The binder covers a mixed surface on an ArsR family transcriptional regulator from a Candidatus Aenigmatarchaeota archaeon: a hydrophobic patch of strands and loops, bordered by helices rich in charged side chains. It is an antibody Fv, with its light chain (LC) over the patch and its heavy chain (HC) mainly against the helices.

The target: MKPNEYLDEISYLFASSLSRKILIAIDILSFTTPTVIAKIIKTSPSNVSTKLIKLREKGLVVCLTPERKKGRIYGLTKKGEYVIKFFDGYKAELNLNRELFEIKYVGSKIKRL

The starting Fv: VH: QVQLQESGPGLVAPSQSLSITCTVSGFSLTSYRVNWVRQPPGKGLEWLGMITTGGITAYNSALKSRLSISKDNSKSQVFLKMNSLHTDDTARYYCARTEYNYFVYWGQGTTLTVSS VL: DIVLTQSPASLSASVGETVTITCRASGNVPGILAWYQQKQGKSPQLLVYYASRLEDGVPSRFSGSGSGTQYSLKINSLQPDDFGSYYCQHGFNYPWTFGGGTKLEIK

A model of the two together, with the target as the first chain:
Amino acid sequence: MKPNEYLDEISYLFASSLSRKILIAIDILSFTTPTVIAKIIKTSPSNVSTKLIKLREKGLVVCLTPERKKGRIYGLTKKGEYVIKFFDGYKAELNLNRELFEIKYVGSKIKRL
Amino acid sequence: QVQLQESGPGLVAPSQSLSITCTVSGFSLTSYRVNWVRQPPGKGLEWLGMITTGGITAYNSALKSRLSISKDNSKSQVFLKMNSLHTDDTARYYCARTEYNYFVYWGQGTTLTVSS
Amino acid sequence: DIVLTQSPASLSASVGETVTITCRASGNVPGILAWYQQKQGKSPQLLVYYASRLEDGVPSRFSGSGSGTQYSLKINSLQPDDFGSYYCQHGFNYPWTFGGGTKLEIK
């Protein structure tokens, strides 16, 4: 492993539980909306949207649908993908079962699996 | 180093079954989804299906009745099974690691020829 | 299922030219579209993800654009190494699909 290039971003995520949970939710779901994230981490969509602005400023997330006013879809950047690997042990914080979320997410579009 | 390598029978008669194994290294099957893609000679890429970290599968709609994907996390292996083979199933078969919604790491592929 | 229609199916061009390949989706795939290059006898290689973001190591003469159902891959100043086949792929919902491909040949 080469030296950590993103120590400031990693430190920010250690200090901000909400921002960390948002990033982990996007990682697990591959792409998602503020409304879905808010439901998962039990907060308001406006709190999620505020933190997404900060995460985007740090280069960790990208809006895939910038033309939309509502229901914007977010994914991880390559930088975000690298950074979130330092937090694999924090996935339990979301009380998420990765299998449960994969079933729900995949099933919402192909339901019969 | 992330690697995927396919291995299969090479030549199979029509109506028989195919079993191809994707052996992975440099990552855990509990952390990444794996997809299967095939390419008939001189033709385009065709998505076949995938398996999630928790073992949930999705398949190509046209092939669904003949396909089965499974895995063994401890052996770092993903399995593709296809029943009732036709000559049209002749193709190069790839496995690829899912990077969210796209594929960065591919195996070299293995060729299956379906012929009497 | 979302069908991806690539155009053109084949294209001849000279080194130094600029070419554009298009990918039309039969339904909305909101920015979740990738482009791959495949050389003869090799595995596909990712060029562009999320419609417009370059994969690491891909030359900046490649660019992707589009949203909704309409997407394009542009190659400025073609190099000899750029000839081969190109595929779009959506990962918005299952089943995932590839476009039919575009073969780019040297003129």

All structures and binding outcomes here are computed, not measured. Numbering is sequential along each chain, and residues without an HC or LC label are the target's. Each mutant is compared with its parent, the best design so far.

The mutant carrying HC alanine 58 to lysine, LC glycine 91 to tryptophan and LC asparagine 93 to aspartate outperforms the starting Fv in predicted binding. LC Trp91 lies against Phe31, which the glycine only grazed, LC Asp93 meets Gly107, and HC Lys58 just reaches Ile103. The pose shifts: HC Thr52 and HC Thr53 give up side-chain hydrogen bonds to Glu102, which now pairs with HC Arg33. Covering Phe31 with an aromatic ring plausibly helps, though no mutation is isolated. All three carry forward.

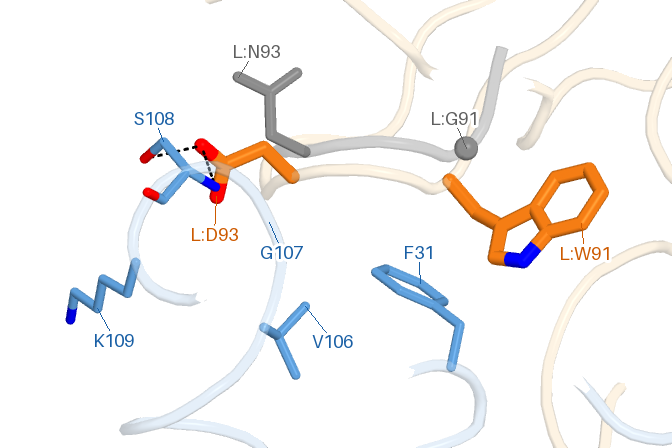
LC asparagine 93 to aspartate and glycine 91 to tryptophan near Phe31 and Gly107, with old side chains gray, new ones orange and target residues blue. Dashes in these pictures mark polar contacts in a single prediction; the text follows the consensus of the predictions, so the two can differ.

With HC tyrosine 32 to phenylalanine and HC arginine 33 to leucine, the modelled hold on the target loosens sharply, and no reliable pose emerges. In the parent, HC Tyr32 only brushes Lys85, whereas HC Arg33 forms a salt bridge with Glu102. Leucine cannot replace that charge, making it the likelier cause.

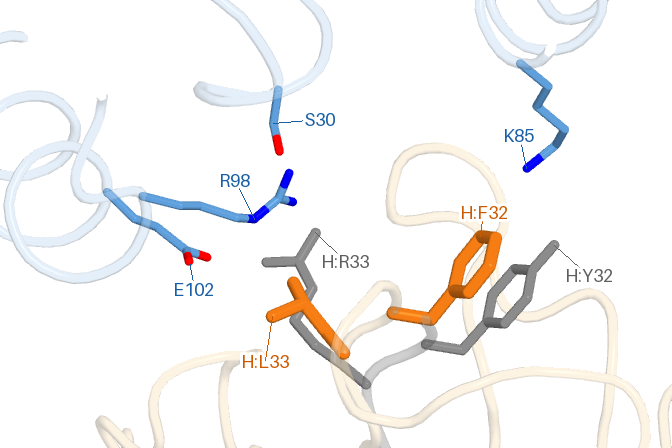
HC arginine 33 to leucine and tyrosine 32 to phenylalanine, with Lys85, Arg98 and Glu102.

The predicted affinity of the mutant with HC arginine 33 to glutamate and HC isoleucine 56 to lysine comes out behind the parent's. HC Glu33 turns a like-charge approach to Arg98 into a salt bridge but forfeits the bridge to Glu102. HC Lys56 only skims Glu99 and Glu102, where isoleucine packed against Glu99 and Ile103. The new pairing apparently does not repay these losses.

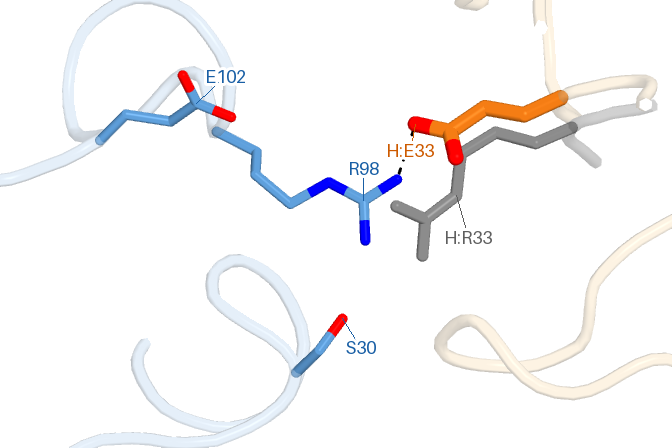
HC arginine 33 to glutamate, beside Arg98 and Glu102.

Our model suggests that HC threonine 52 to serine, glycine 54 to aspartate and isoleucine 56 to valine together greatly hinder recognition. All three parent residues engage Glu99, through a side-chain hydrogen bond, a backbone hydrogen bond and packing, respectively. Trimming two side chains while adding an acid may undo that arrangement, although the mutant has no dependable pose to inspect.

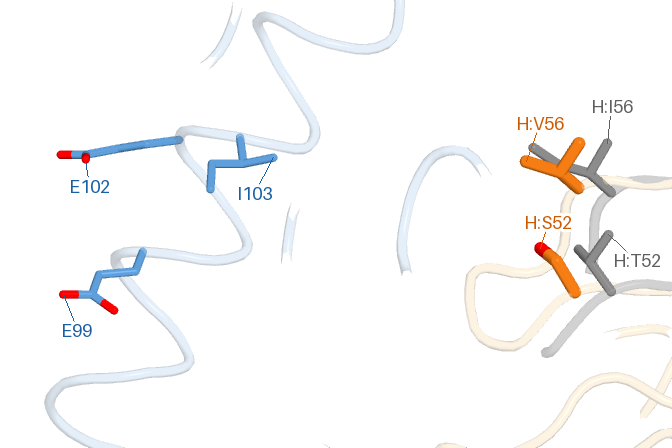
HC isoleucine 56 to valine and threonine 52 to serine, with Glu99, Glu102 and Ile103.

For this binder, HC tyrosine 100 to glutamine with LC tyrosine 49 to phenylalanine is predicted to be roughly binding-neutral. Glutamine keeps the hydrogen bond to Asp27 and the contact with Glu81, loses the packing on Ser30 and Leu76, and bonds to Ser30 through its own backbone. LC Phe49 still rests on Lys78. Neither the HC ring nor the LC hydroxyl seems essential, and the parent stays.

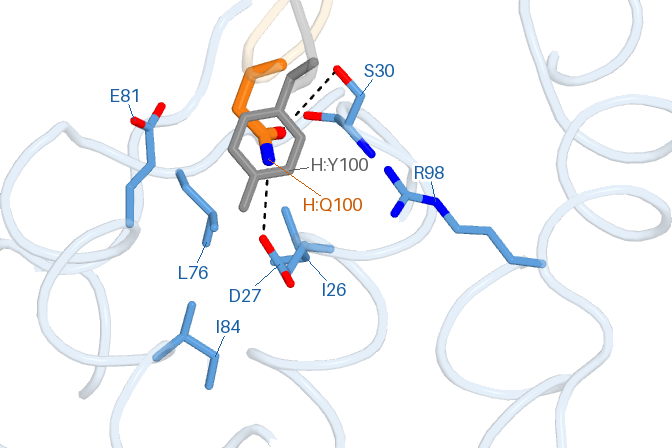
HC tyrosine 100 to glutamine among Asp27, Ser30, Leu76 and Glu81.

The mutant with HC arginine 33 to asparagine, LC tyrosine 49 to phenylalanine and LC arginine 53 to asparagine badly underperforms the parent in computed binding, and cannot be placed with confidence. LC Phe49 has already been tolerated, so suspicion falls on the arginines: the HC one bridges to Glu102, and the LC one packs against Val62.

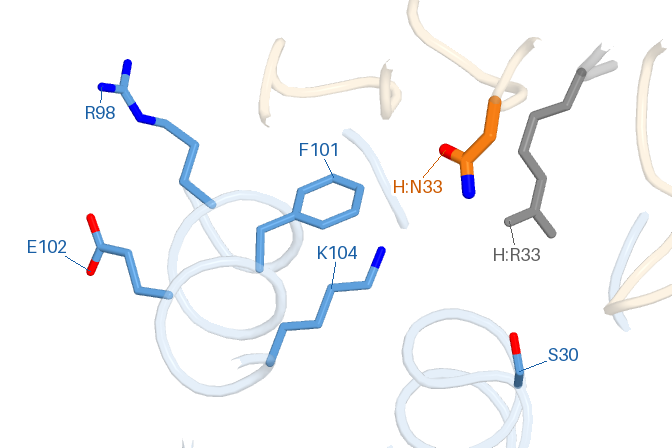
HC arginine 33 to asparagine, with Arg98 and Glu102.

With HC tyrosine 100 to lysine and LC tyrosine 49 to arginine, the predicted hold is essentially unchanged. The lysine exchanges the ring's packing for a salt bridge to Asp27 and a hydrogen bond to its backbone. LC Arg49 loses touch with Lys78, but the pose shifts and LC Arg53 takes up that contact. Gains and losses seem to cancel, and the parent is kept.

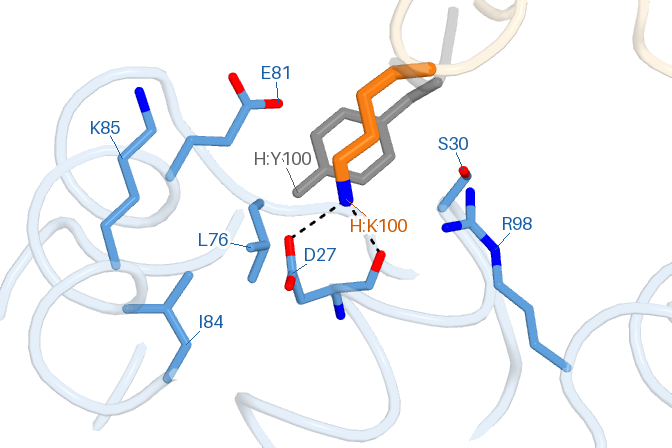
HC tyrosine 100 to lysine, near Asp27, Leu76 and Glu81.

For HC tyrosine 100 to aspartate with LC aspartate 93 to leucine, the expected affinity comes out far behind, with no trustworthy pose. HC Asp100 would put a carboxylate near Asp27 and Glu81, so repulsion is a reasonable inference at a site that accepts glutamine and lysine. Disturbing the contact of LC Asp93 with Gly107 may contribute.

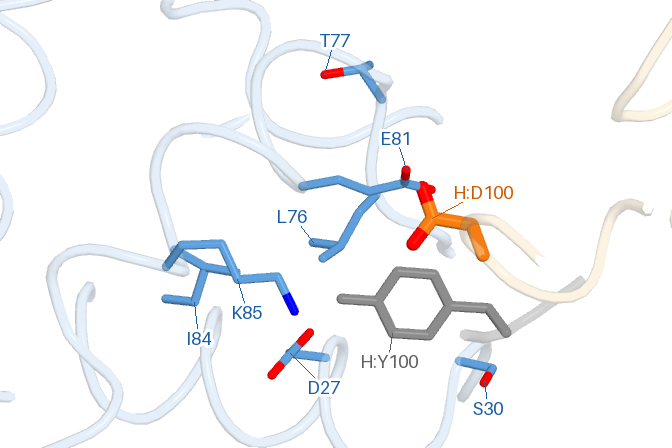
HC tyrosine 100 to aspartate, laid onto the parent's pose near Asp27 and Glu81.

Our model suggests that HC tyrosine 102 to arginine with LC isoleucine 32 to leucine enhances recognition. The tyrosine's hydrogen bond to Glu81 becomes a salt bridge, albeit with the positive Lys78 nearby. LC Leu32 packs against Phe31 and Leu64 as isoleucine did, while LC Pro30 gains Thr65 and HC Tyr100 loses its packing on Ser30. The charge pair is the most evident explanation, but the leucine may share the credit. Both mutations enter the parent.

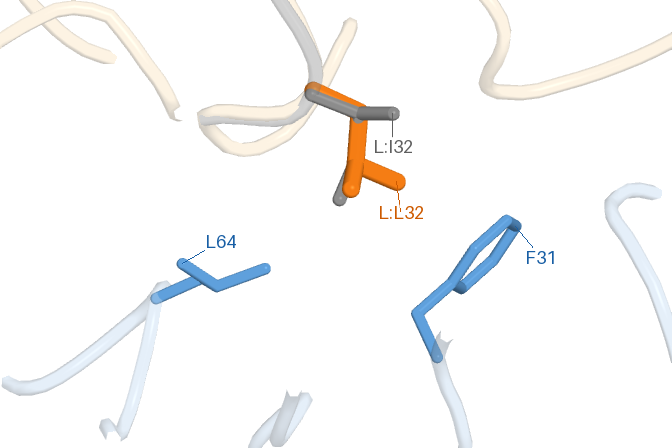
LC isoleucine 32 to leucine, with Phe31 and Leu64.

Combining HC tyrosine 100 to glutamate, HC asparagine 101 to serine and LC glycine 31 to glutamine severely hinders predicted binding and leaves the pose uncertain. The asparagine and glycine make only glancing contacts in the parent. An acid facing Asp27 and Glu81 is again the main suspect, though the added bulk of glutamine near Leu64 could matter too.

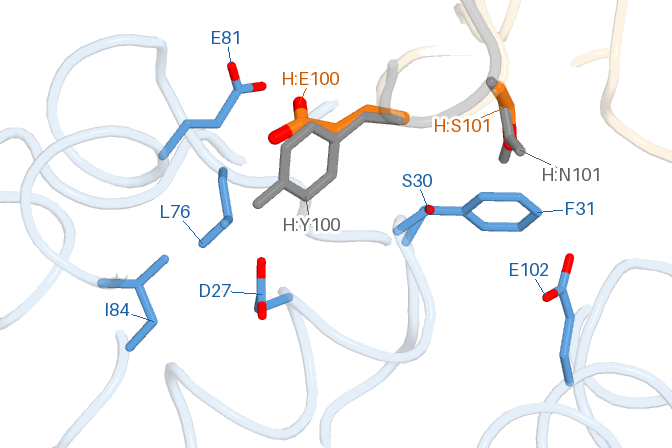
HC tyrosine 100 to glutamate and asparagine 101 to serine, overlaid on the parent's pose with Asp27, Phe31 and Glu81.

The mutant with HC glycine 54 to aspartate, isoleucine 56 to aspartate and lysine 58 to alanine falls far short of the parent in modelled binding. No convincing complex forms. The new carboxylates would crowd Glu99, and the isoleucine's hydrophobic contact with Ile103 would go, which probably matters more than losing the lysine's marginal contact there.

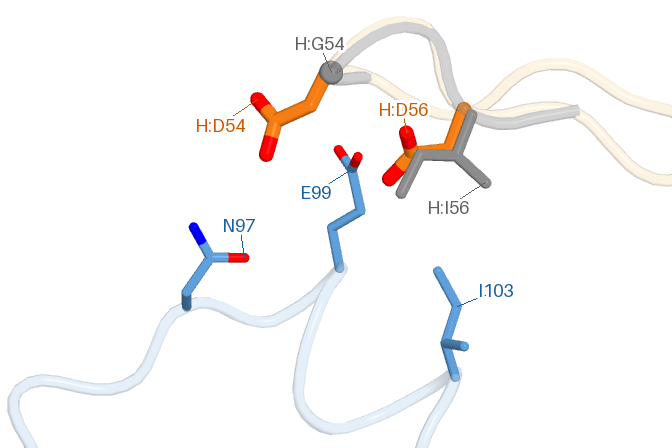
HC isoleucine 56 and glycine 54, each to aspartate, placed on the parent's pose by Glu99 and Ile103.

With HC glycine 54 to aspartate, HC isoleucine 56 to phenylalanine and LC leucine 32 to isoleucine, the computed hold stays about the same, so the parent stands. HC Asp54 loses the backbone hydrogen bond to Glu99 but still touches it, and HC Phe56 spreads across Glu99, Leu100 and Ile103. HC Arg33 gains a bridge to Glu99, while LC Ile32 lets go of Leu64. HC Asp54 is therefore tolerable in this setting, perhaps because its large hydrophobic neighbour compensates.

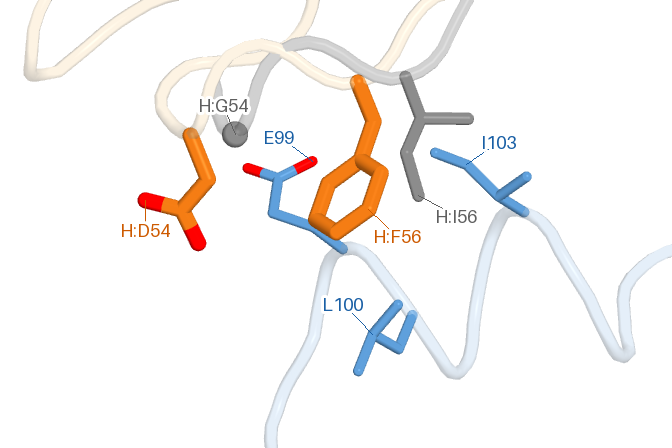
HC isoleucine 56 to phenylalanine and glycine 54 to aspartate, with Glu99, Leu100 and Ile103.

For LC proline 30 to glutamine with LC tyrosine 50 to phenylalanine, predicted affinity comes out far behind, without a credible pose. In the parent, the proline sits on Thr65 and Ile73, and the tyrosine covers Val62 and Leu64 while hydrogen bonding to the Leu76 backbone. Losing either the rigid proline or the hydroxyl could be responsible.

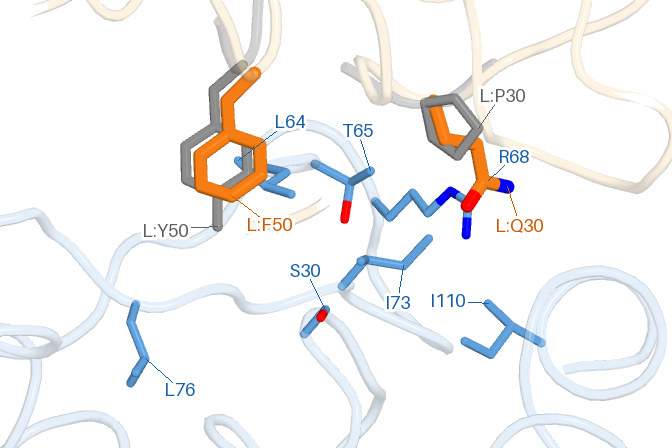
LC tyrosine 50 to phenylalanine and proline 30 to glutamine, set on the parent's pose with Leu64, Thr65, Ile73 and Leu76.

Our model suggests that HC isoleucine 56 to valine, LC leucine 32 to isoleucine and LC aspartate 93 to serine leave recognition much as it is. Valine hardly reaches Glu99, LC Ile32 drops Leu64, and serine gives up both Gly107 and the salt bridge that the parent now makes to Lys111. The contacts do not explain why this costs so little. The parent is retained.

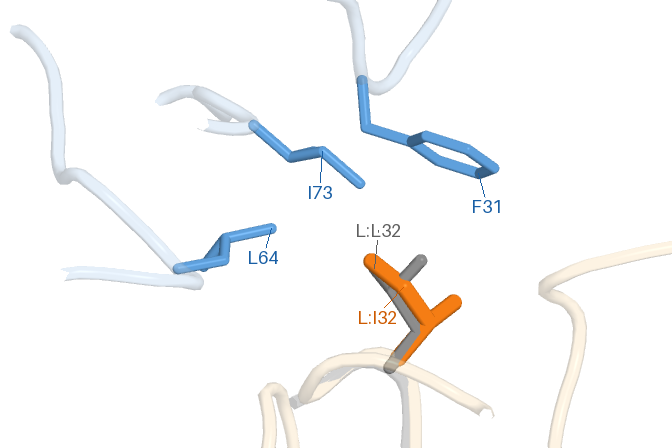
LC leucine 32 to isoleucine, near Phe31, Leu64 and Ile73.

Together, HC threonine 53 to tyrosine, LC arginine 53 to serine and LC aspartate 93 to glutamate are about binding-neutral in the prediction. Where threonine grazed Glu99, HC Tyr53 packs against Arg98 and Glu99 and hydrogen bonds to Arg98 and Glu102. However, LC Ser53 leaves Val62, and LC Glu93 touches Lys111 without a salt bridge. One chain's gain may offset the other's loss, and none is carried forward.

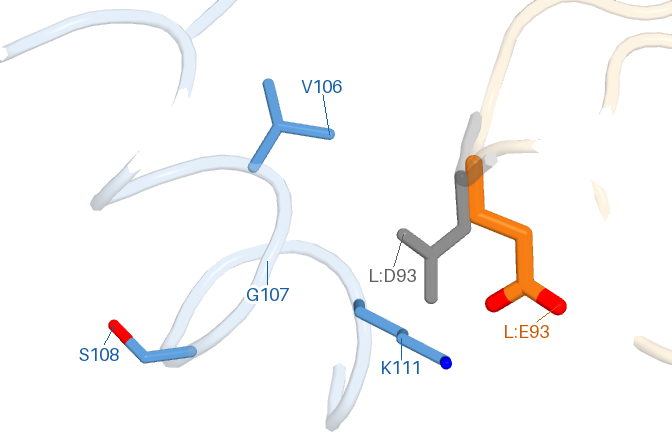
LC aspartate 93 to glutamate, with Gly107 and Lys111.

The mutant with HC glycine 54 to aspartate, HC isoleucine 56 to aspartate and LC tryptophan 91 to serine greatly underperforms the parent in predicted binding, and its placement is unreliable. The paired acids again threaten repulsion from Glu99, and serine is probably too small to cover Phe31, so both chains may suffer.

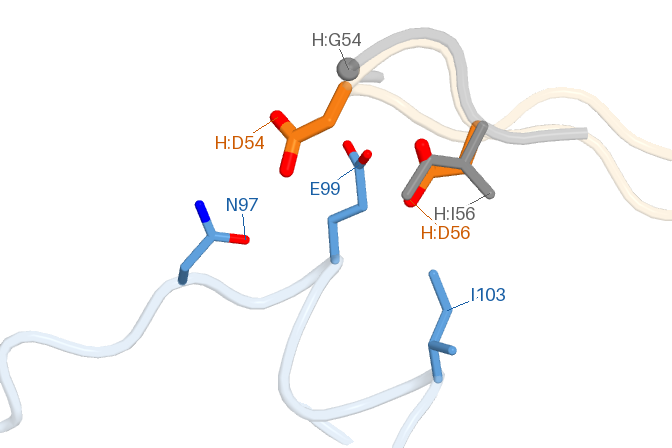
HC isoleucine 56 and glycine 54, each to aspartate, superposed on the parent's pose with Asn97, Glu99 and Ile103.

With HC arginine 33 to leucine and LC tyrosine 49 to tryptophan, the modelled hold loosens drastically, leaving no well-defined pose. Tryptophan may fit poorly against Lys78, but loss of the Glu102 salt bridge is the explanation that fits every replacement of HC Arg33.

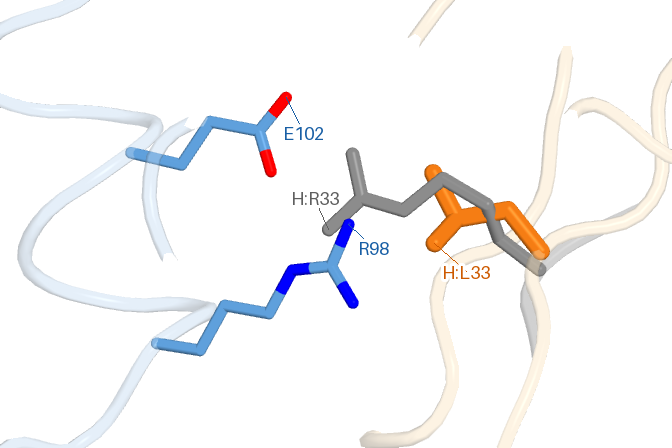
HC arginine 33 to leucine, laid onto the parent's pose beside Arg98 and Glu102.

The best design overall carries HC Lys58, HC Arg102, LC Leu32, LC Trp91 and LC Asp93. Its predicted binding is far better than that of the starting Fv, with moderate confidence in the modelled interface.

Its sequence: VH: QVQLQESGPGLVAPSQSLSITCTVSGFSLTSYRVNWVRQPPGKGLEWLGMITTGGITKYNSALKSRLSISKDNSKSQVFLKMNSLHTDDTARYYCARTEYNRFVYWGQGTTLTVSS VL: DIVLTQSPASLSASVGETVTITCRASGNVPGLLAWYQQKQGKSPQLLVYYASRLEDGVPSRFSGSGSGTQYSLKINSLQPDDFGSYYCQHWFDYPWTFGGGTKLEIK

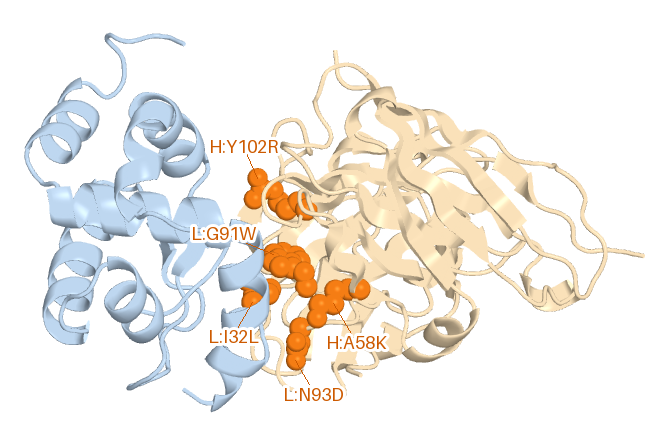
The whole final complex, with the target pale blue, the binder pale orange and side chains that differ from the start as orange spheres.

The predictions favor a heavy chain that answers the target's acids with positive charge or hydrogen bond donors: HC Arg33 at Glu102, HC Arg102 at Glu81, and tyrosine, glutamine or lysine at HC position 100 facing Asp27. Around Glu99 and Ile103, they favor keeping HC Thr52 and a hydrophobic residue at HC position 56. The light chain does best covering the hydrophobic patch, with LC Trp91, LC Phe92 and LC Leu32 on Phe31, LC Tyr50 over Val62 and Leu64, and LC Pro30 on Thr65 and Ile73. LC positions 49, 53 and 93 appear more forgiving.

Because the mutations come in groups, each preference is an inference. The most consistent warnings are against replacing HC Arg33, putting an acid at HC position 100, and placing acids at both HC positions 54 and 56.